Scientist: The target is the addiction module toxin RelE from Bacilli: MYELQFTQYSQEELNKLDGSKMQFVDKAFKRIKDRGMKAGQPLTGKLKHCNKLKNNKLGLRIIFRQVDNKIEVIEIVAIGSRADKEVYKEATKRISEDD

The starting nanobody, numbered sequentially like the target, is: QVQLVESGGGLVQAGGSLRLSCAASRSGSRWFWAGWYRQAPGKQRELVADIFGSGDTLYADSVKGRFTIARDNAKNTAYLQMNSLKPEDTAVYYCNALLYDGDYQALWGQGTQVTVSS

The two are predicted to dock like this:
């Protein structure tokens, strides 16, 4: 089982979620705490050390990676139009800023 | 600002019980997760138990059947009942919670020592 941590960005996104989306996020956090990087789907390319959890019905994406013994939540986004591409681009930017 | 205050730690003989409490300093906060982590000397902090907004729970294998986590929203308090304690349960226990009080905040308590003597 794993400890979660948040970046300044994912903390802000958490603060903006409506209560109806928090039920999925609550379940997703349980999955991530239980399974770590065995939860969700691995990403590739510049995000090759990251995984995602998604809910297509709610349009939610959570991007996360392992940092030492913790799981860092990089991004929590509700997608309304397109754009797993935009989600991945933003996550890549956030990881690069931590470098 | 909301703070988490832990209590209920102490010294107990093996086979004994303790109940840890984690209280939010402001009433009216909504709890999402509440849980305990523990850190023994020379070891990394590990998740022991969580209770989620749904009421679902998560336990480390080492404590299943011995520890029970619960939440009392009316008292803004989470509890860890620890039964059948073993010397290997000796650690500092930290409360961690995700609370809503106008914003979602992930907060840590200061820690409470649990020492199990043989």
């Amino acid at each position: 089982m794993y400890e979660l941590q948040f970046t300044q960005y994912s903390q802000e996104e958490l603060n903006k979620l409506d209560g109806s989306k928090m039920q999925f996020v609550d379940k997703a956090f349980k999955r991530i705490k239980d399974r770590g990087m065995k939860a969700g789907q691995p990403l590739t390319g510049k995000l090759k050390h990251c995984n995602k959890l998604k809910n297509n019905k709610l349009g939610l994406r959570i991007i996360f990676r392992q940092v030492d013994n913790k799981i860092e939540v990089i991004e929590i986004v509700a997608i309304g139009s397109r754009a797993d591409k935009e989600v991945y681009k933003e996550a890549t930017k956030r990881i690069s800023e931590d470098d | 600002q909301v703070q988490l205050v832990e209590s209920g730690g102490g010294l107990v003989q093996a086979g004994g019980s303790l109940r840890l409490s984690c209280a939010a300093s402001r009433s009216g906060s909504r709890w999402f997760w509440a849980g305990w982590y523990r850190q023994a000397p020379g070891k990394q902090r590990e998740l022991v138990a969580d209770i989620f907004g749904s009421g679902d729970t998560l336990y480390a294998d080492s404590v299943k059947g011995r520890f029970t986590i619960a939440r009392d929203n009316a008292k803004n308090t989470a509890y860890l009942q620890m039964n059948s304690l073993k010397p290997e349960d000796t650690a500092v226990y930290y409360c961690n919670a995700l609370l809503y009080d106008g914003d979602y905040q992930a907060l840590w308590g200061q820690g409470t020592q649990v020492t199990v003597s043989s």

Colleague: The structures and binding effects here may be plausible, but all are computed rather than measured.

Scientist: Round one is Phe32Leu/Tyr104Trp in the binder. Phe32 in CDR1 touches the target's Met22, while Tyr104 in CDR3 lies against Leu14, Asn15 and Met22, its backbone hydrogen-bonding to Gln11 and Asn15. What happens?

Colleague: The pair ranks better and becomes the reference. Trp104 keeps those contacts, and Leu32 additionally reaches the target's Asp26 and Phe29. Elsewhere, the binder's Tyr37 gains a hydrogen bond to target Lys33. Leucine may fit this largely nonpolar patch more closely, though either mutation could be responsible.

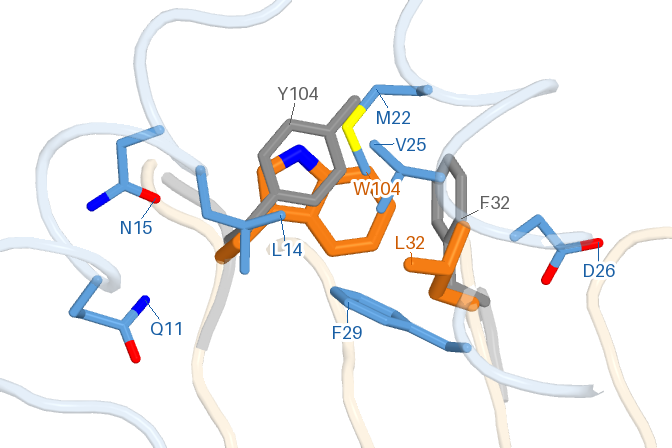
Phe32Leu/Tyr104Trp near Leu14, Asn15, Met22 and Phe29, with old side chains gray, new ones orange and target residues blue. The close-ups each come from a single predicted structure, whose polar contacts are dashed; some don't hold up in repeat predictions, and the text doesn't count them.

Scientist: What about Asp50Trp/Trp104Phe? Asp50 in CDR2 forms a salt bridge with the target's Lys33, and Trp104 covers Leu14, Asn15 and Met22.

Colleague: Predicted affinity is far lower, and no reliable pose emerges. Replacing a charge partner with a bulky ring probably hurts, and the smaller ring at 104 may contribute.

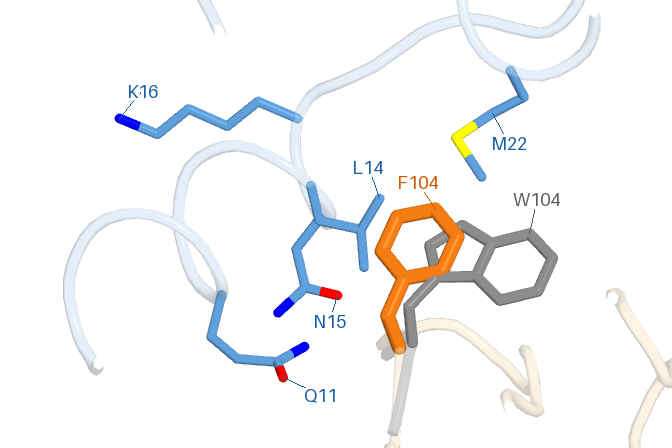
Trp104Phe laid onto the reference pose, near Leu14, Asn15 and Met22.

Scientist: Next is Asn96Asp/Leu98Ile, in CDR3. Asn96 grazes the target's Lys33, and Leu98 nestles against Phe6, Leu14 and Phe29.

Colleague: This is a much poorer predicted binder, with uncertain placement. Isoleucine branches closer to the backbone and may fit that hydrophobic cluster badly, or the new charge may be hard to accommodate.

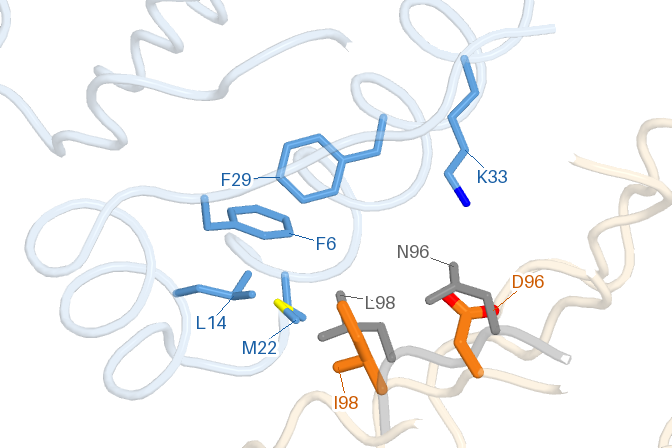
Asn96Asp/Leu98Ile with Phe6, Leu14, Phe29 and Lys33.

Scientist: And Leu32Arg/Thr57Asn? Leu32 meets the target's Met22, Asp26 and Phe29, while Thr57 in CDR2 only brushes Lys30.

Colleague: It ranks far worse. Arg32 makes a salt bridge with Asp26 but leaves Phe29, and binder Gly53 loses its backbone hydrogen bond to Asp26. Asn57 stays marginal. The new charge pair apparently cannot repay those losses.

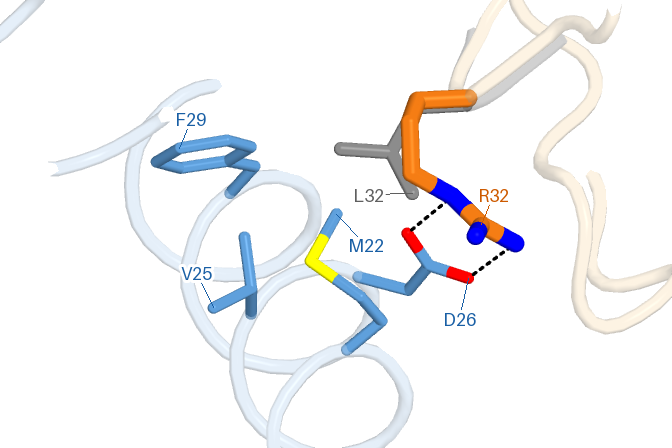
Leu32Arg beside Met22, Asp26 and Phe29.

Scientist: How does Asp103Arg/Ala106Asn fare? These CDR3 residues rest on the target's Asn15 and Phe6, respectively.

Colleague: Predicted affinity is higher, so both mutations join the reference. Arg103 hardly reaches Asn15, but Asn106 keeps Phe6 and hydrogen-bonds to the target's backbone at Leu4. An amide suits an exposed strand edge, which could explain the gain, although the charge reversal may matter too.

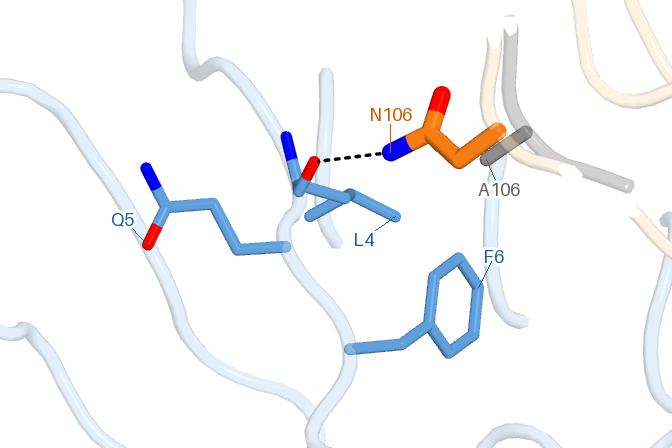
Ala106Asn alongside Leu4, Gln5 and Phe6.

Scientist: Then comes Asp50Thr/Arg103Asn, changing the binder's salt-bridge partner for Lys33 and its faint contact with Asn15.

Colleague: It ranks worse, and the nanobody docks differently. Thr50 now hydrogen-bonds to the target's Gln11, and Asn103 to Lys30. That suggests the salt bridge helps hold the original orientation.

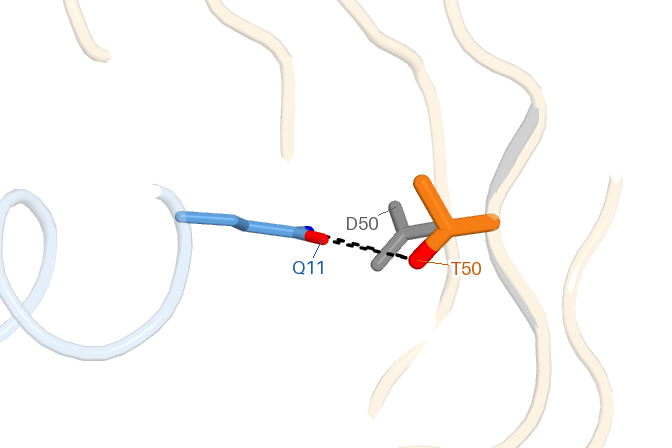
Asp50Thr near Gln11, with the old binder laid onto the new pose.

Scientist: What of Arg30Ser/Gly53Ser? The binder's Arg30 has no steady contact, and Gly53 in CDR2 hydrogen-bonds through its backbone to target Asp26.

Colleague: The pair is predicted to be neutral, and the reference stays. Ser30 also lacks a steady partner, while Ser53 still bonds to Asp26, so the interaction seems simply preserved.

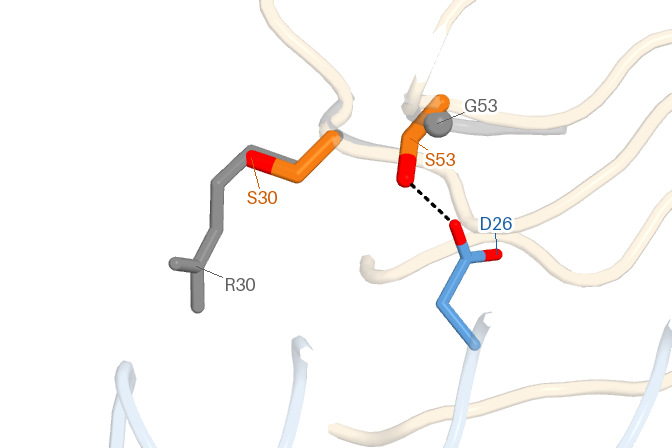
Arg30Ser/Gly53Ser with the target's Asp26.

Scientist: Consider Leu32Asn/Asp50Ile/Phe52Met/Leu98Thr. Both leucines touch the target's Phe29, Asp50 pairs with Lys33, and Phe52 in CDR2 lies along Lys30 and Lys33.

Colleague: That is predicted to be strongly deleterious, with no dependable pose. It puts polar groups against nonpolar surface and a hydrocarbon beside a charge, so several mismatches are plausible.

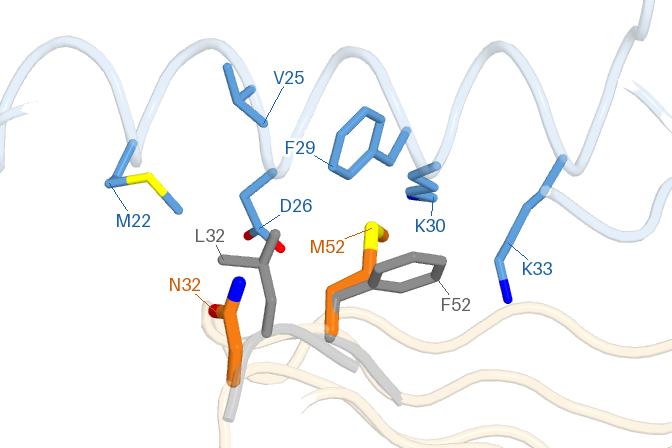
Leu32Asn and Phe52Met laid onto the reference pose, near Met22, Phe29, Lys30 and Lys33.

Scientist: And Leu58Ile/Tyr59His/Leu98Ile/Asn106Gly? In CDR2, Leu58 spans the target's Met1, Lys30, Lys33 and Asp34, and Tyr59 skims Met1. Leu98 sits in the hydrophobic cluster, and Asn106 bonds to Leu4.

Colleague: Predicted affinity is much lower. His59 remains peripheral, but Ile58 loses Asp34, Ile98 keeps only Phe6, and Gly106 gives up both Leu4 and Phe6. The thinner interface probably explains it, and again hints that shape matters at 98.

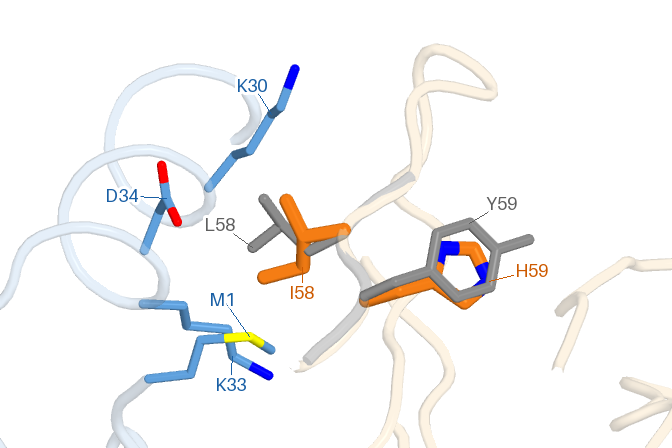
Leu58Ile and Tyr59His with Met1, Lys30, Lys33 and Asp34.

Scientist: How about Thr57Ala/Leu58Tyr? Thr57 is just within reach of the target's Lys30, and Leu58 has that broad contact from Met1 to Asp34.

Colleague: It is a poorer predicted binder. Ala57 has no steady contact, Tyr58 keeps only Met1 and Lys30, and binder Ser54 loses its backbone bond to Asp26. The larger ring may nudge CDR2 out of place.

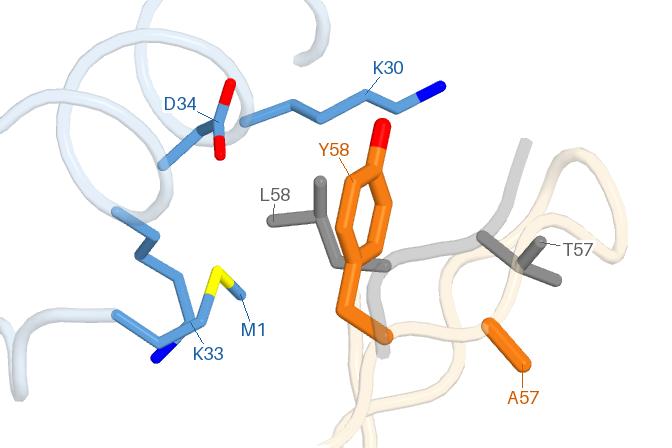
Thr57Ala/Leu58Tyr near Met1, Lys30, Lys33 and Asp34.

Scientist: Next is Phe52Asp/Ser54Glu/Tyr59Gln/Leu98Arg. On the target, Phe52 covers Lys30 and Lys33, Ser54 bonds to Asp26, Tyr59 grazes Met1, and Leu98 meets Phe6, Leu14 and Phe29.

Colleague: It ranks far worse and finds no convincing pose. Arginine would bring a charge into the hydrophobic cluster, and the new acids could repel Asp26.

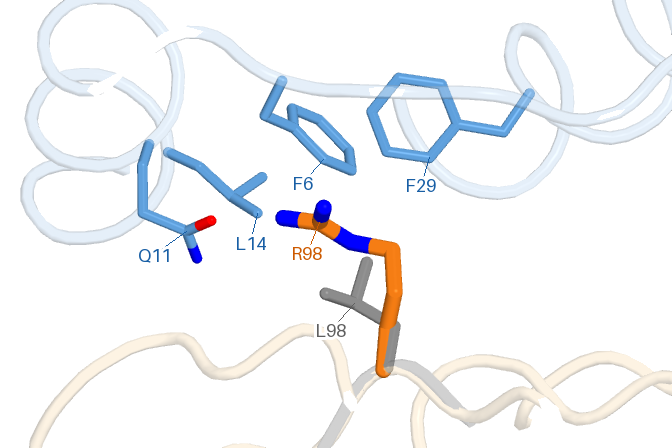
Leu98Arg laid onto the reference pose, among Phe6, Leu14 and Phe29.

Scientist: What about Leu32Tyr/Ser54Arg/Tyr59Phe/Leu98Ser? That changes both leucines contacting target Phe29, the serine bonded to Asp26, and the tyrosine near Met1.

Colleague: The set is predicted to be highly deleterious, and its placement is unresolved. Serine is probably too small and polar for the cluster, while tyrosine may crowd position 32.

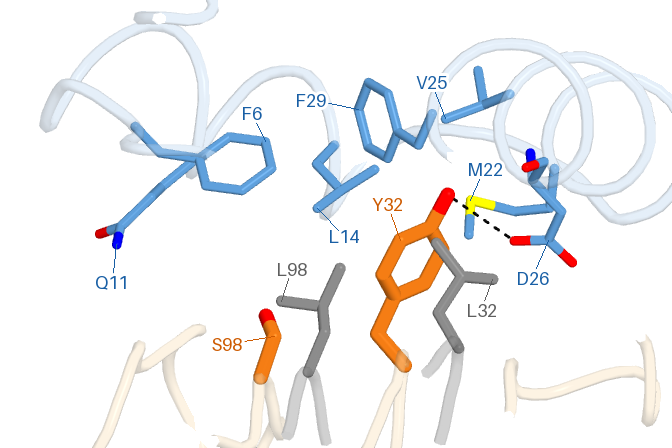
Leu32Tyr and Leu98Ser with Phe6, Leu14, Met22 and Phe29.

Scientist: And Leu32Gly/Asp50Gln/Leu58Phe/Tyr59Phe? Leu32 lies on the target's Met22, Asp26 and Phe29, Asp50 and Leu58 share Lys33, and Tyr59 brushes Met1.

Colleague: It is a far poorer predicted binder, without a trustworthy pose. Glycine removes a packing side chain and glutamine cannot form a salt bridge, but the blame cannot be apportioned.

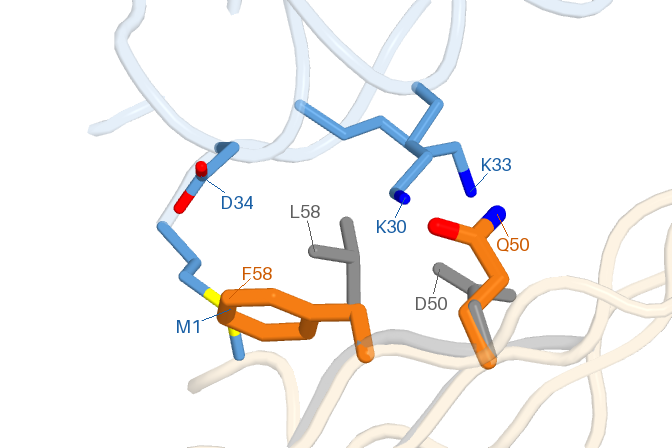
Asp50Gln and Leu58Phe laid onto the reference pose, near Met1, Lys30, Lys33 and Asp34.

Scientist: Take Asp50Leu/Phe52Tyr. Both original residues contact the target's Lys33, and Phe52 also touches Lys30.

Colleague: Predicted affinity is far lower, again with no settled pose. Every variant lacking Asp50 has ranked worse, so I suspect the missing charge, though the added hydroxyl isn't tested alone.

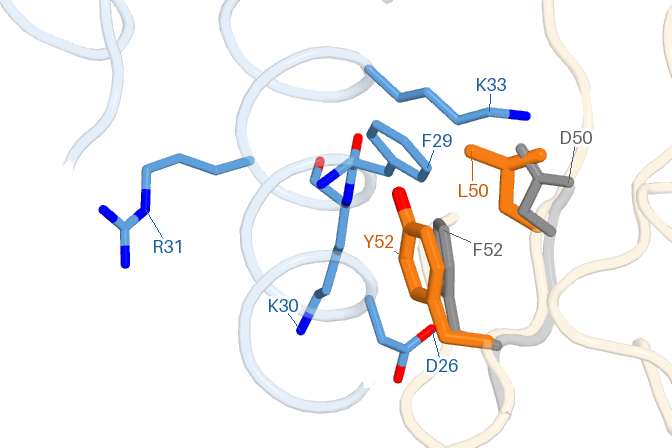
Asp50Leu/Phe52Tyr laid onto the reference pose, near Asp26, Lys30 and Lys33.

Scientist: What does Phe52His/Trp104Leu do? Those rings cover the target's two lysines and its Leu14, Asn15 and Met22 patch, respectively.

Colleague: It ranks much worse. His52 hydrogen-bonds to Asp26 and reaches Phe29 but leaves Lys33. Leu104 keeps its backbone bonds yet stops packing against Asn15, and binder Leu32 loses Asp26 and Phe29. The larger aromatics may support neighboring contacts as well as their own.

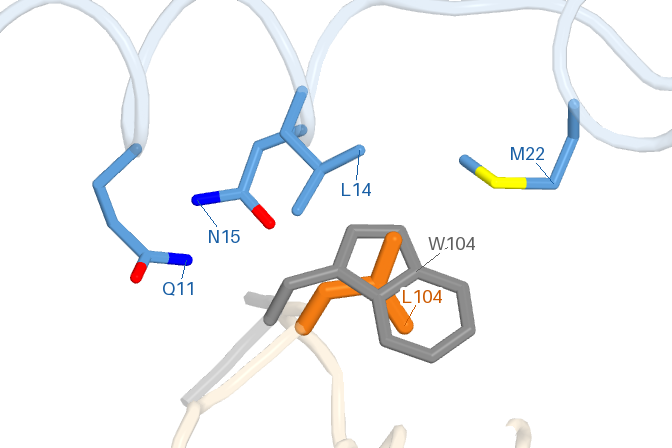
Trp104Leu beside Gln11, Leu14, Asn15 and Met22.

Scientist: And Ser29Ala/Trp31Phe/Trp33Phe/Ala34Val, in CDR1? Only Trp33 has steady contacts, with the target's Leu4, Phe6, Phe29 and Lys33.

Colleague: These are predicted to be beneficial and enter the reference. Phe33 loses Phe6 but keeps the rest, and the other three still make no steady contact. The contacts don't explain the gain; a better-seated loop is one possibility.

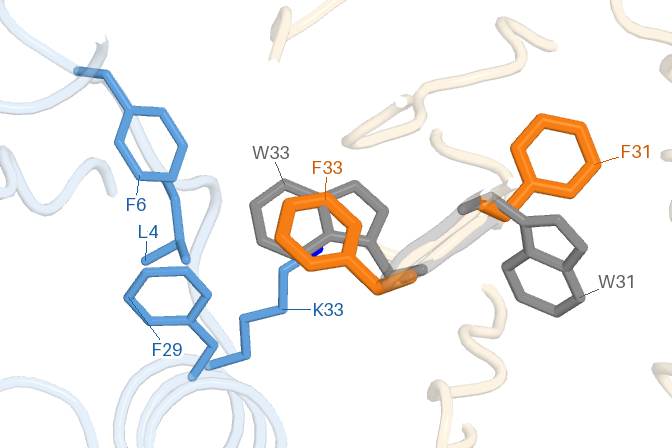
Trp31Phe and Trp33Phe with Leu4, Phe6, Phe29 and Lys33.

Scientist: Which design is best overall?

Colleague: That one, which carries Ser29Ala/Trp31Phe/Phe32Leu/Trp33Phe/Ala34Val/Asp103Arg/Tyr104Trp/Ala106Asn. It ranks far better than the start and has a confidently predicted interface: QVQLVESGGGLVQAGGSLRLSCAASRSGARFLFVGWYRQAPGKQRELVADIFGSGDTLYADSVKGRFTIARDNAKNTAYLQMNSLKPEDTAVYYCNALLYDGRWQNLWGQGTQVTVSS

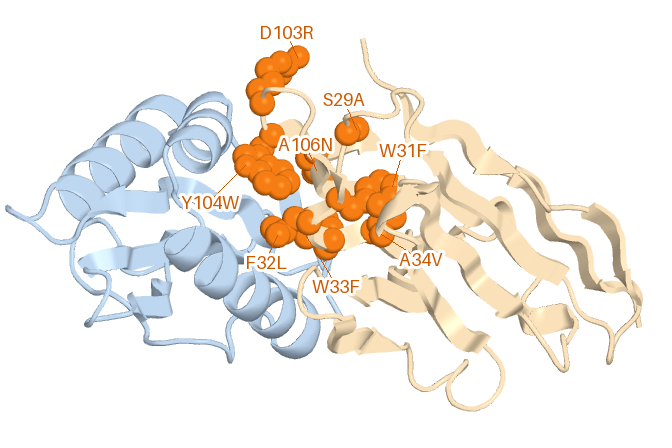
The final complex, with the target pale blue, the binder pale orange and side chains differing from the start as orange spheres.

Scientist: So what does this target want from a binder?

Colleague: The predictions favor well-fitted hydrophobic side chains over its Leu4, Phe6, Leu14, Met22 and Phe29: leucines at binder positions 32 and 98, phenylalanine at 33 and tryptophan at 104. Around its Lys30 and Lys33, they favor Asp50 and Asp56 for salt bridges, with Phe52 and Leu58 for packing. Binder positions 53 and 54 hydrogen-bond to its Asp26, Asn106 bonds to its Leu4 backbone, and framework Tyr37 and Arg45 engage its Lys33 and Glu3.

Since mutations always come in groups, individual preferences are inferences. Still, the predictions argue against removing the charge at 50, putting polar or beta-branched residues at 98, making 32 polar or tiny, placing a ring at 58, or shrinking 104. A new hydrogen bond or salt bridge seems a poor trade when it costs existing packing.